Editing an antibody Fv against an ArsR-family transcriptional regulator from Micrococcales

Target sequence: MIWSQSGKTREIDLQVRTLAHPGRSELRLDAVLSALSDPVRRQIVSQLADVPGEQACSAFQLPVSKSTSTHHFRVLREAGVIEQHYRGTAILNSLRAADLEAQFPGLLRAVLQAAIKEASATATAARPQAGQLNAEV

Starting Fv: VH: QVQLVQSGAEVKKPGSSVKVSCKASGGFSDYVIISWVRQAPGQGLEWMGGIGLILDKPNYAQKFQGRVTITADESTSTAYMELSSLRSEDTAVYYCARHEYGSIESVWFNIWGQGTMVTVSS VL: DIQMTQSPSTLSASVGDRVTITCRASQSVIISLAWYQQKPGKAPKLLIYKASNLASGVPSRFSGSGSGTEFTLTISSLQPDDFATYYCQQDNRFPLTFGGGTKVEIK

Predicted complex (target, then binder):
């Protein structure tokens, strides 16, 4: 069972199966930019931008350990870039695109499009053949 | 309230192409996916593909890969689906539909266009 | 690709009946499942999203349940407006896929 706020009070964990999120008016530019400054977190967000629905953490093939992945999801959630909630033992993730657009018009799209371009260039330079591999979103 | 308005019915010959438009009357949000779904007479719904507007990236069902092209023009708030090498089996109503990324304080909803009848006959 | 199997394909019922439609996915879609209602000549209308959430304006007699690979749409007391065709759809991953439909007819 995965809890979004390890170390929070025991009473909250036992009574409520929710994860803390900043409200739309509480989003901070510094927190959002910091959350998006990491290539693994941009990979998570780009994948969420490319699907219609929620994704379990297990739906992500990330180049880091599970404990590191859990940290990245938490940073994104606490910054308000993603929404997380429990469904049984799984944590489901979705993009808070409407909230981010309301507070920071155009920011998410610009960052993600730049990240896709950068990741594509890096993957092409690293491959020895003409074929594509799993480095692109 | 956003509405999706599609172009009018078309009659096409086998081997030709059709391009159906889907205009969002309230404008495009950068945070939607526009899908194309078709329904042959008396048949079920079939997803053809879609385009996510954050990344401007199309995704296609394998059955249509190579024959379908889905694009979006943000300046006109219009998405397009072009289907080439038409056959009689492509006779169907073609729908566009919108999937919206929610906010933490809203519910997801799905908006459909009115449908565009495409008839392929010699 | 994820295949969606919907049953029954046709169902005869009377006003007031409890109607149950099932949908099975070939692989887990977790809760990424929607239900649509379609009447002849009309676009589909969203009823249920994320397996169990009622879309805006949908009567409370409609409910959805399930997770993973098995899902159910229930109409607790069928009304005249509910005679239509119902489709499930997974939206967990591309390509999106629909069930084959269930036509609910007047007995």
């Amino acid at each position: 069972m995965i809890w979004s706020q390890s170390g929070k009070t025991r009473e909250i964990d036992l009574q409520v199966r929710t994860l803390a999120h900043p409200g739309r008016s509480e989003l901070r530019l510094d927190a959002v930019l910091s959350a998006l400054s990491d290539p693994v977190r941009r990979q998570i967000v780009s994948q969420l931008a490319d699907v219609p629905g929620e994704q379990a953490c297990s739906a992500f093939q990330l180049p880091v350990s599970k404990s590191t992945s859990t940290h990245h999801f938490r940073v994104l959630r606490e910054a308000g870039v993603i929404e997380q909630h429990y469904r049984g033992t799984a944590i489901l993730n979705s993009l808070r695109a409407a909230d981010l657009e309301a507070q920071f018009p155009g920011l998410l799209r610009a960052v993600l499009q730049a990240a896709i371009k950068e990741a594509s260039a890096t993957a092409t330079a690293a491959r020895p053949q003409a074929g594509q591999l799993n480095a692109e979103v | 309230q956003v509405q999706l308005v599609q172009s009018g019915a078309e009659v096409k010959k086998p081997g030709s192409s059709v391009k159906v438009s889907c205009k969002a009357s309230g404008g495009f949000s950068d945070y939607v996916i526009i899908s194309w779904v078709r329904q042959a007479p008396g048949q079920g719904l079939e997803w053809m593909g879609g385009i996510g507007l954050i990344l401007d990236k199309p995704n296609y069902a394998q059955k249509f890969q190579g024959r379908v092209t889905i694009t979006a023009d943000e300046s006109t708030s219009t998405a397009y689906m072009e289907l080439s090498s038409l056959r009689s089996e492509d006779t169907a109503v073609y729908y566009c539909a919108r999937h919206e990324y929610g906010s933490i304080e809203s519910v997801w909803f799905n908006i459909w266009g009115q449908g565009t009848m495409v008839t392929v006959s010699s | 690709d994820i295949q969606m199997t919907q049953s029954p394909s046709t169902l005869s019922a009377s006003v007031g009946d409890r109607v149950t439609i099932t949908c099975r996915a070939s692989q887990s879609v977790i809760i990424s499942l929607a239900w649509y209602q379609q009447k002849p000549g009309k676009a589909p209308k969203l009823l249920i999203y994320k397996a169990s959430n009622l879309a805006s304006g949908v009567p409370s007699r409609f409910s959805g349940s399930g997770s993973g690979t098995e899902f159910t749409l229930t109409i607790s007391s069928l009304q005249p407006d509910d005679f239509a065709t119902y489709y499930c759809q997974q939206d967990n991953r591309f390509p999106l896929t629909f069930g084959g439909g269930t036509k609910v007819e007047i007995k």

The site spans helical residues around A49 and from A97 to I116, the V51–E54 loop and nearby strands. Antibody residues carry VH or VL and are numbered sequentially along each chain; unlabelled residues belong to the target. All structures and binding effects here are predictions, not measurements. Each candidate is compared with the working design, the best so far.

Owing to VH Y31N and VL S32N, the modelled complex strengthens. In CDR-H1, asparagine gives up tyrosine's contacts with E101 and L108, keeping A97 and adding A98. In CDR-L1, where serine only grazed E54, the longer amide meets G53 and hydrogen-bonds to the E54 backbone. Better anchoring of this loop may explain the gain. Both edits enter the working design.

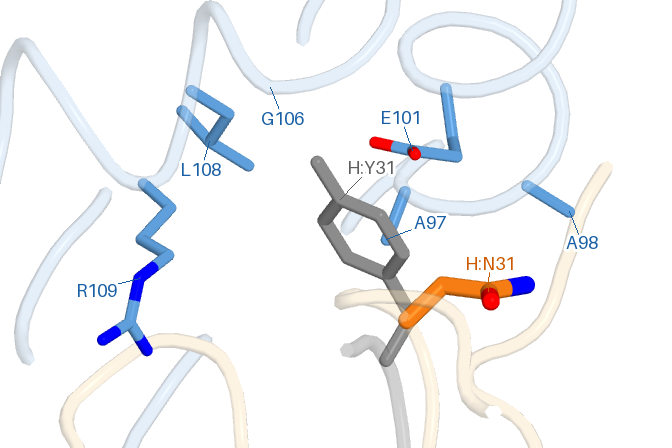
VH Y31N near A97, A98 and E101, with the old side chain gray, the new orange and target residues blue. Each close-up shows one of several predicted models, with close polar atoms joined by dashes; only those that persist from model to model count as bonds in the text.

Predicted binding after VH Y101R, VH E105D and VL N92Y is about unchanged. Arginine keeps tyrosine's contacts with A49 and A97 and extends its hydrogen bonding to the L48 and V51 backbones. The shorter aspartate loses the R24 salt bridge, while VL Y92 adds packing against Q55. Gains and losses may cancel, and the working design stands.

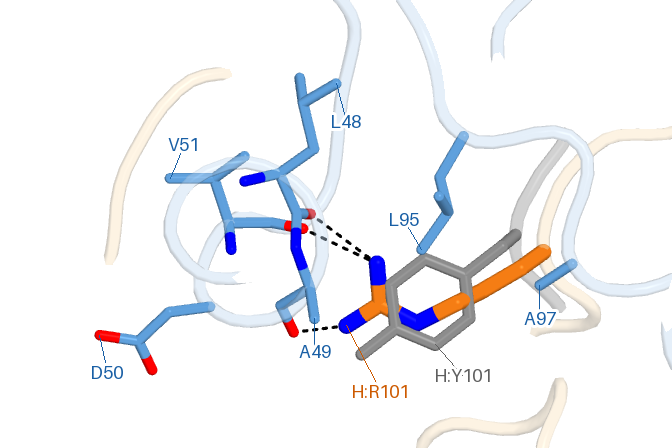
VH Y101R beside L48, A49 and V51.

For VH I54A and VH E105Y, the model expects binding to fall sharply. The edits trim a CDR-H2 side chain touching A49 and remove the charge paired with R24. The candidate cannot be placed reliably, so its contacts offer no explanation. It is dropped.

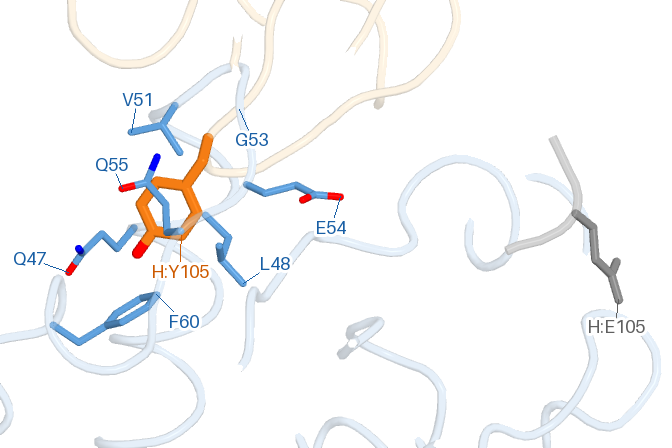
VH E105Y laid onto the earlier pose, with Q47, L48 and E54.

Following VH I54D and VL N92F, the complex is predicted to be far less stable. Again the placement is uncertain. VL position 92 accepted an aromatic earlier, so suspicion falls on putting a charge into the greasy patch by A49. Neither edit is kept.

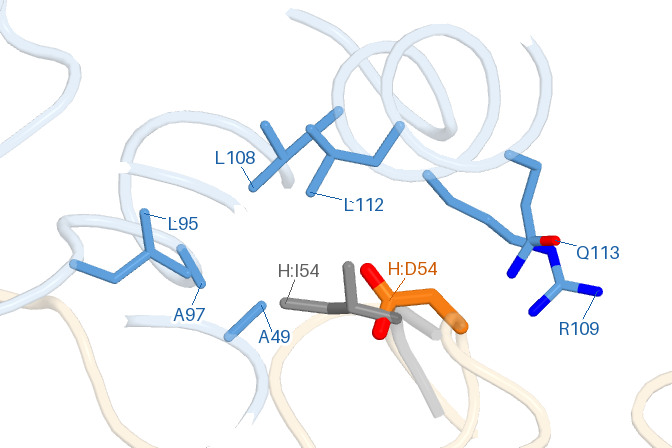
VH I54D laid onto the earlier pose, near A49, L108 and L112.

Owing to VH D56L, VH K57I and VL R93Y, the computed complex weakens greatly. Leucine cannot keep the salt bridge to R109, and isoleucine trades the one to D50 for contact with I116 and R127. VL position 93 contributes little either way. The lost charge pairs are the likely cost, and the candidate is discarded.

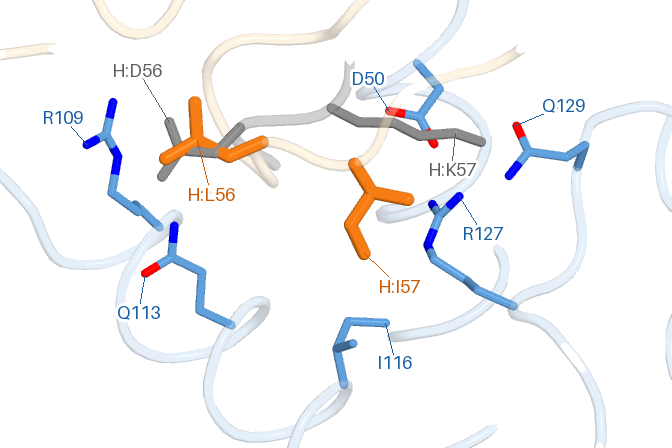
VH K57I and VH D56L with D50, R109 and I116.

Predicted binding after VH I54T and VL K50R is reduced. Arginine preserves the E54 salt bridge, but the smaller, more polar threonine only brushes A49 and lacks isoleucine's backbone hydrogen bond to Q113. This suggests VH position 54 needs hydrophobic bulk, so the working design keeps its isoleucine and lysine.

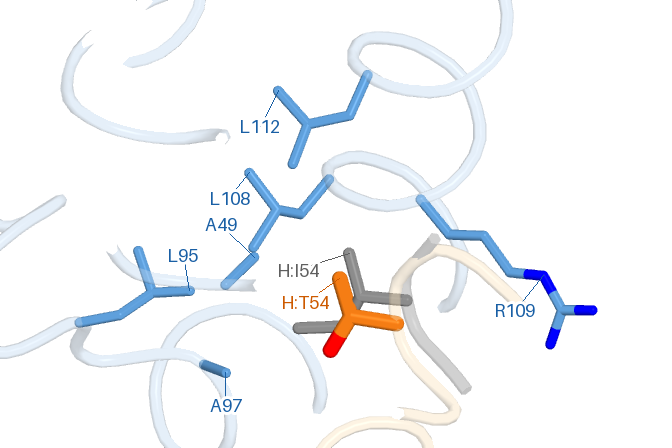
VH I54T near A49, R109 and L112.

For VH D30S and VL D91Y, the model expects binding to rise. Serine replaces an acid sitting close to E101 with a hydrogen bond to it, plausibly relieving repulsion, and still touches R109. In CDR-L3, tyrosine retains the P52 contact and G53 backbone bond while adding packing against G53. Both edits are carried forward.

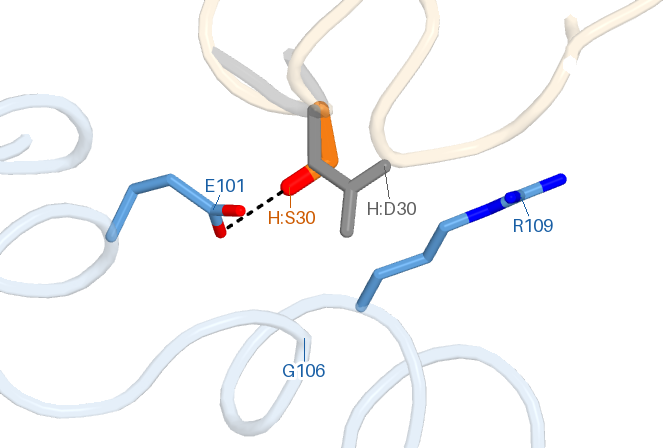
VH D30S with E101 and R109.

Following VH L55V and VH S103Y, the modelled complex is much less stable. Valine touches L112 and I116 but loses leucine's reach to A49 and D50. Tyrosine forfeits serine's hydrogen bond to D99, and the VH D56 salt bridge to R109 also goes. Either edit could be responsible; both are dropped.

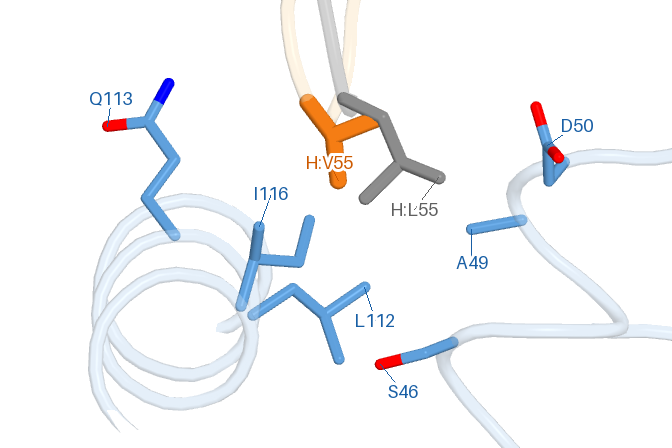
VH L55V among A49, D50, L112 and I116.

Owing to VH L55F, VH Y101G and VL R93Y, the predicted complex weakens markedly. Phenylalanine keeps leucine's partners and adds I116, though neighbouring contacts with R109 and D50 slip. Glycine abandons A49 and A97, including the hydrogen bond to the A49 backbone, probably a major cost. VL Y93 finds no lasting partner. The working design stays.

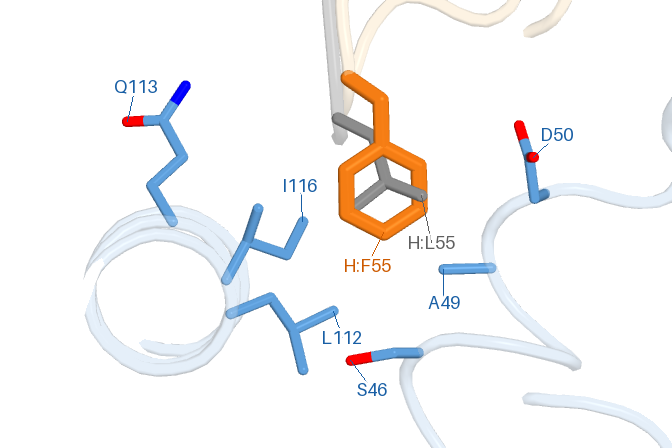
VH L55F among A49, D50, L112 and I116.

Predicted binding after VH S30Y, VL I31S and VL Y91W is improved. Tyrosine exchanges serine's hydrogen bond for broader packing across E101, G106 and R109. VL S31 largely releases R87, and tryptophan keeps P52 but loses G53. Elsewhere, VH N31 reaches E101, VH I54 reaches L108 and VH Y101 reaches P52, so closer VH packing may outweigh the losses. All three edits join the working design.

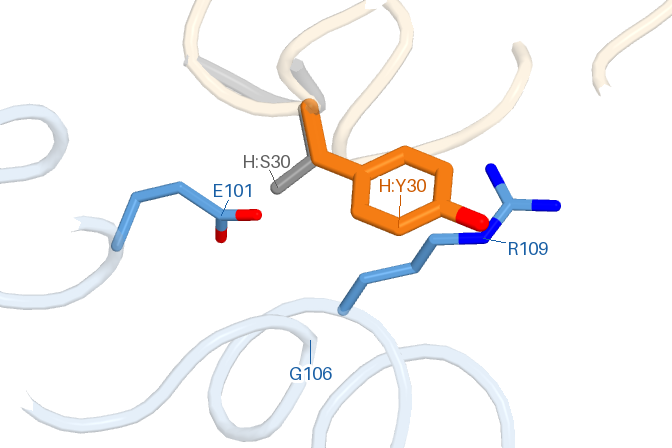
VH S30Y with E101, G106 and R109.

For VH N31Y, VH L55I and VH I104R, the model expects binding to fall. Tyrosine misses E101, and isoleucine loses A49, D50 and the Q113 hydrogen bond. In CDR-H3, arginine gains a salt bridge to E83 but surrenders H21, R96 and a backbone bond to D99. The new charge pair apparently cannot cover these losses, and nothing is kept.

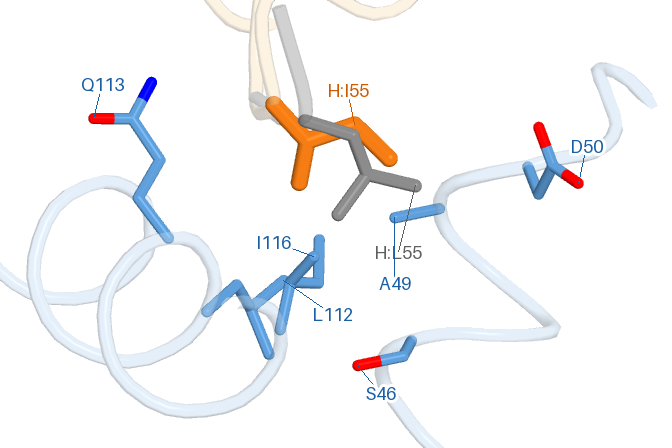
VH L55I near A49, D50 and L112.

Following VH Y30S, VH N31Y and VH L55I, the computed complex is less stable. Serine hydrogen-bonds to E101 but leaves G106 and R109. VH Y31 keeps asparagine's partners, while isoleucine again misses A49 and D50. As in the previous candidate, VH G102 loses its backbone bond to A98, which casts suspicion on the shared edits without separating them. The candidate is set aside.

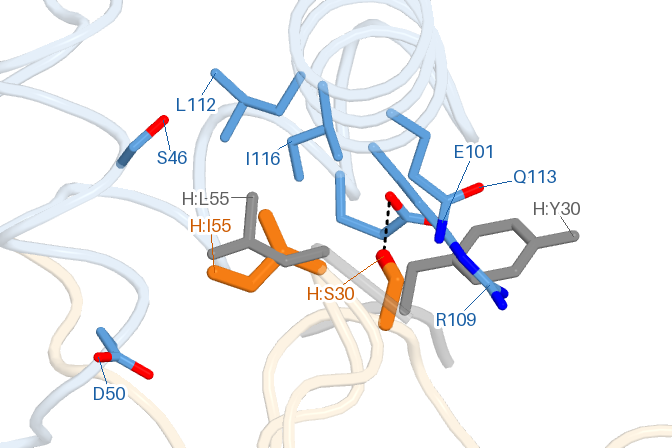
VH L55I and VH Y30S with D50, E101, R109 and L112.

Owing to VH L53A and VH I104V, the modelled complex weakens severely. Alanine loses a backbone hydrogen bond to R109, valine loses H21, E83, R96 and D99, and CDR-H1 contacts thin out. Such broad losses from trimmed side chains suggest the loops have shifted. Both edits are dropped.

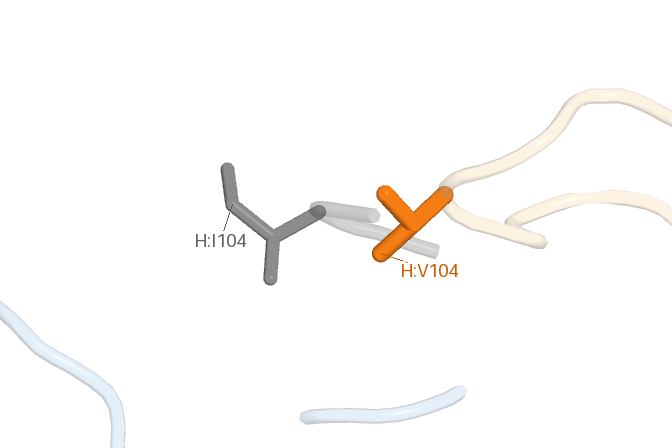
VH I104V, with the old binder laid onto the new pose and no target residue close enough to draw.

Predicted binding after VH L55S, VH G102W and VH S103H is greatly reduced. Serine vacates the A49–L112 patch. VH position 102 swaps backbone bonds with A97 and A98 for one with P52, while histidine meets R96 where serine had only faint contacts. Tryptophan may be too bulky for glycine's close approach, displacing CDR-H3. The working design is retained.

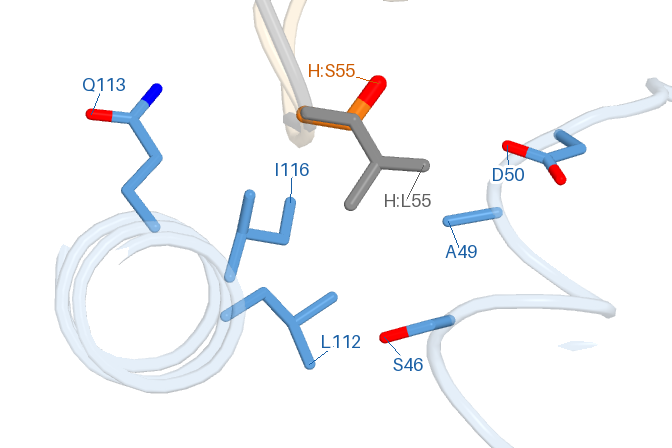
VH L55S near A49, L112 and I116.

The best design overall carries VH D30Y and Y31N with VL I31S, S32N and D91W, and is predicted to bind far better than the start.

Final Fv: VH: QVQLVQSGAEVKKPGSSVKVSCKASGGFSYNVIISWVRQAPGQGLEWMGGIGLILDKPNYAQKFQGRVTITADESTSTAYMELSSLRSEDTAVYYCARHEYGSIESVWFNIWGQGTMVTVSS VL: DIQMTQSPSTLSASVGDRVTITCRASQSVISNLAWYQQKPGKAPKLLIYKASNLASGVPSRFSGSGSGTEFTLTISSLQPDDFATYYCQQWNRFPLTFGGGTKVEIK

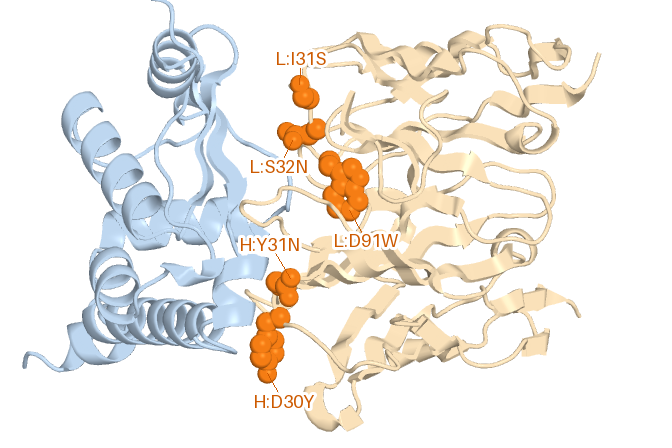
The final complex, target pale blue and binder pale orange, with side chains changed from the start as orange spheres.

Since edits always came in groups, preferences at single positions are inferences. The predictions favor hydrophobic VH L53, I54 and L55 in CDR-H2, with the latter two covering A49, L108 and L112, and VH K57 paired with D50. In CDR-H1 they favor a neutral residue, ideally tyrosine, at VH 30 beside E101, and asparagine at VH 31. CDR-H3 does best with a long hydrogen-bond donor at VH 101 reaching the A49 backbone, glycine at VH 102 against A97 and A98, and isoleucine at VH 104. The P52–E54 loop suits an aromatic at VL 91, an amide at VL 32 and a positive charge at VL 50. The predictions argue against an acid near E101, smaller or polar residues in the CDR-H2 hydrophobic patch, beta-branched ones at VH 55, trading its neighbouring charges for grease, and bulk at VH 102 or 103.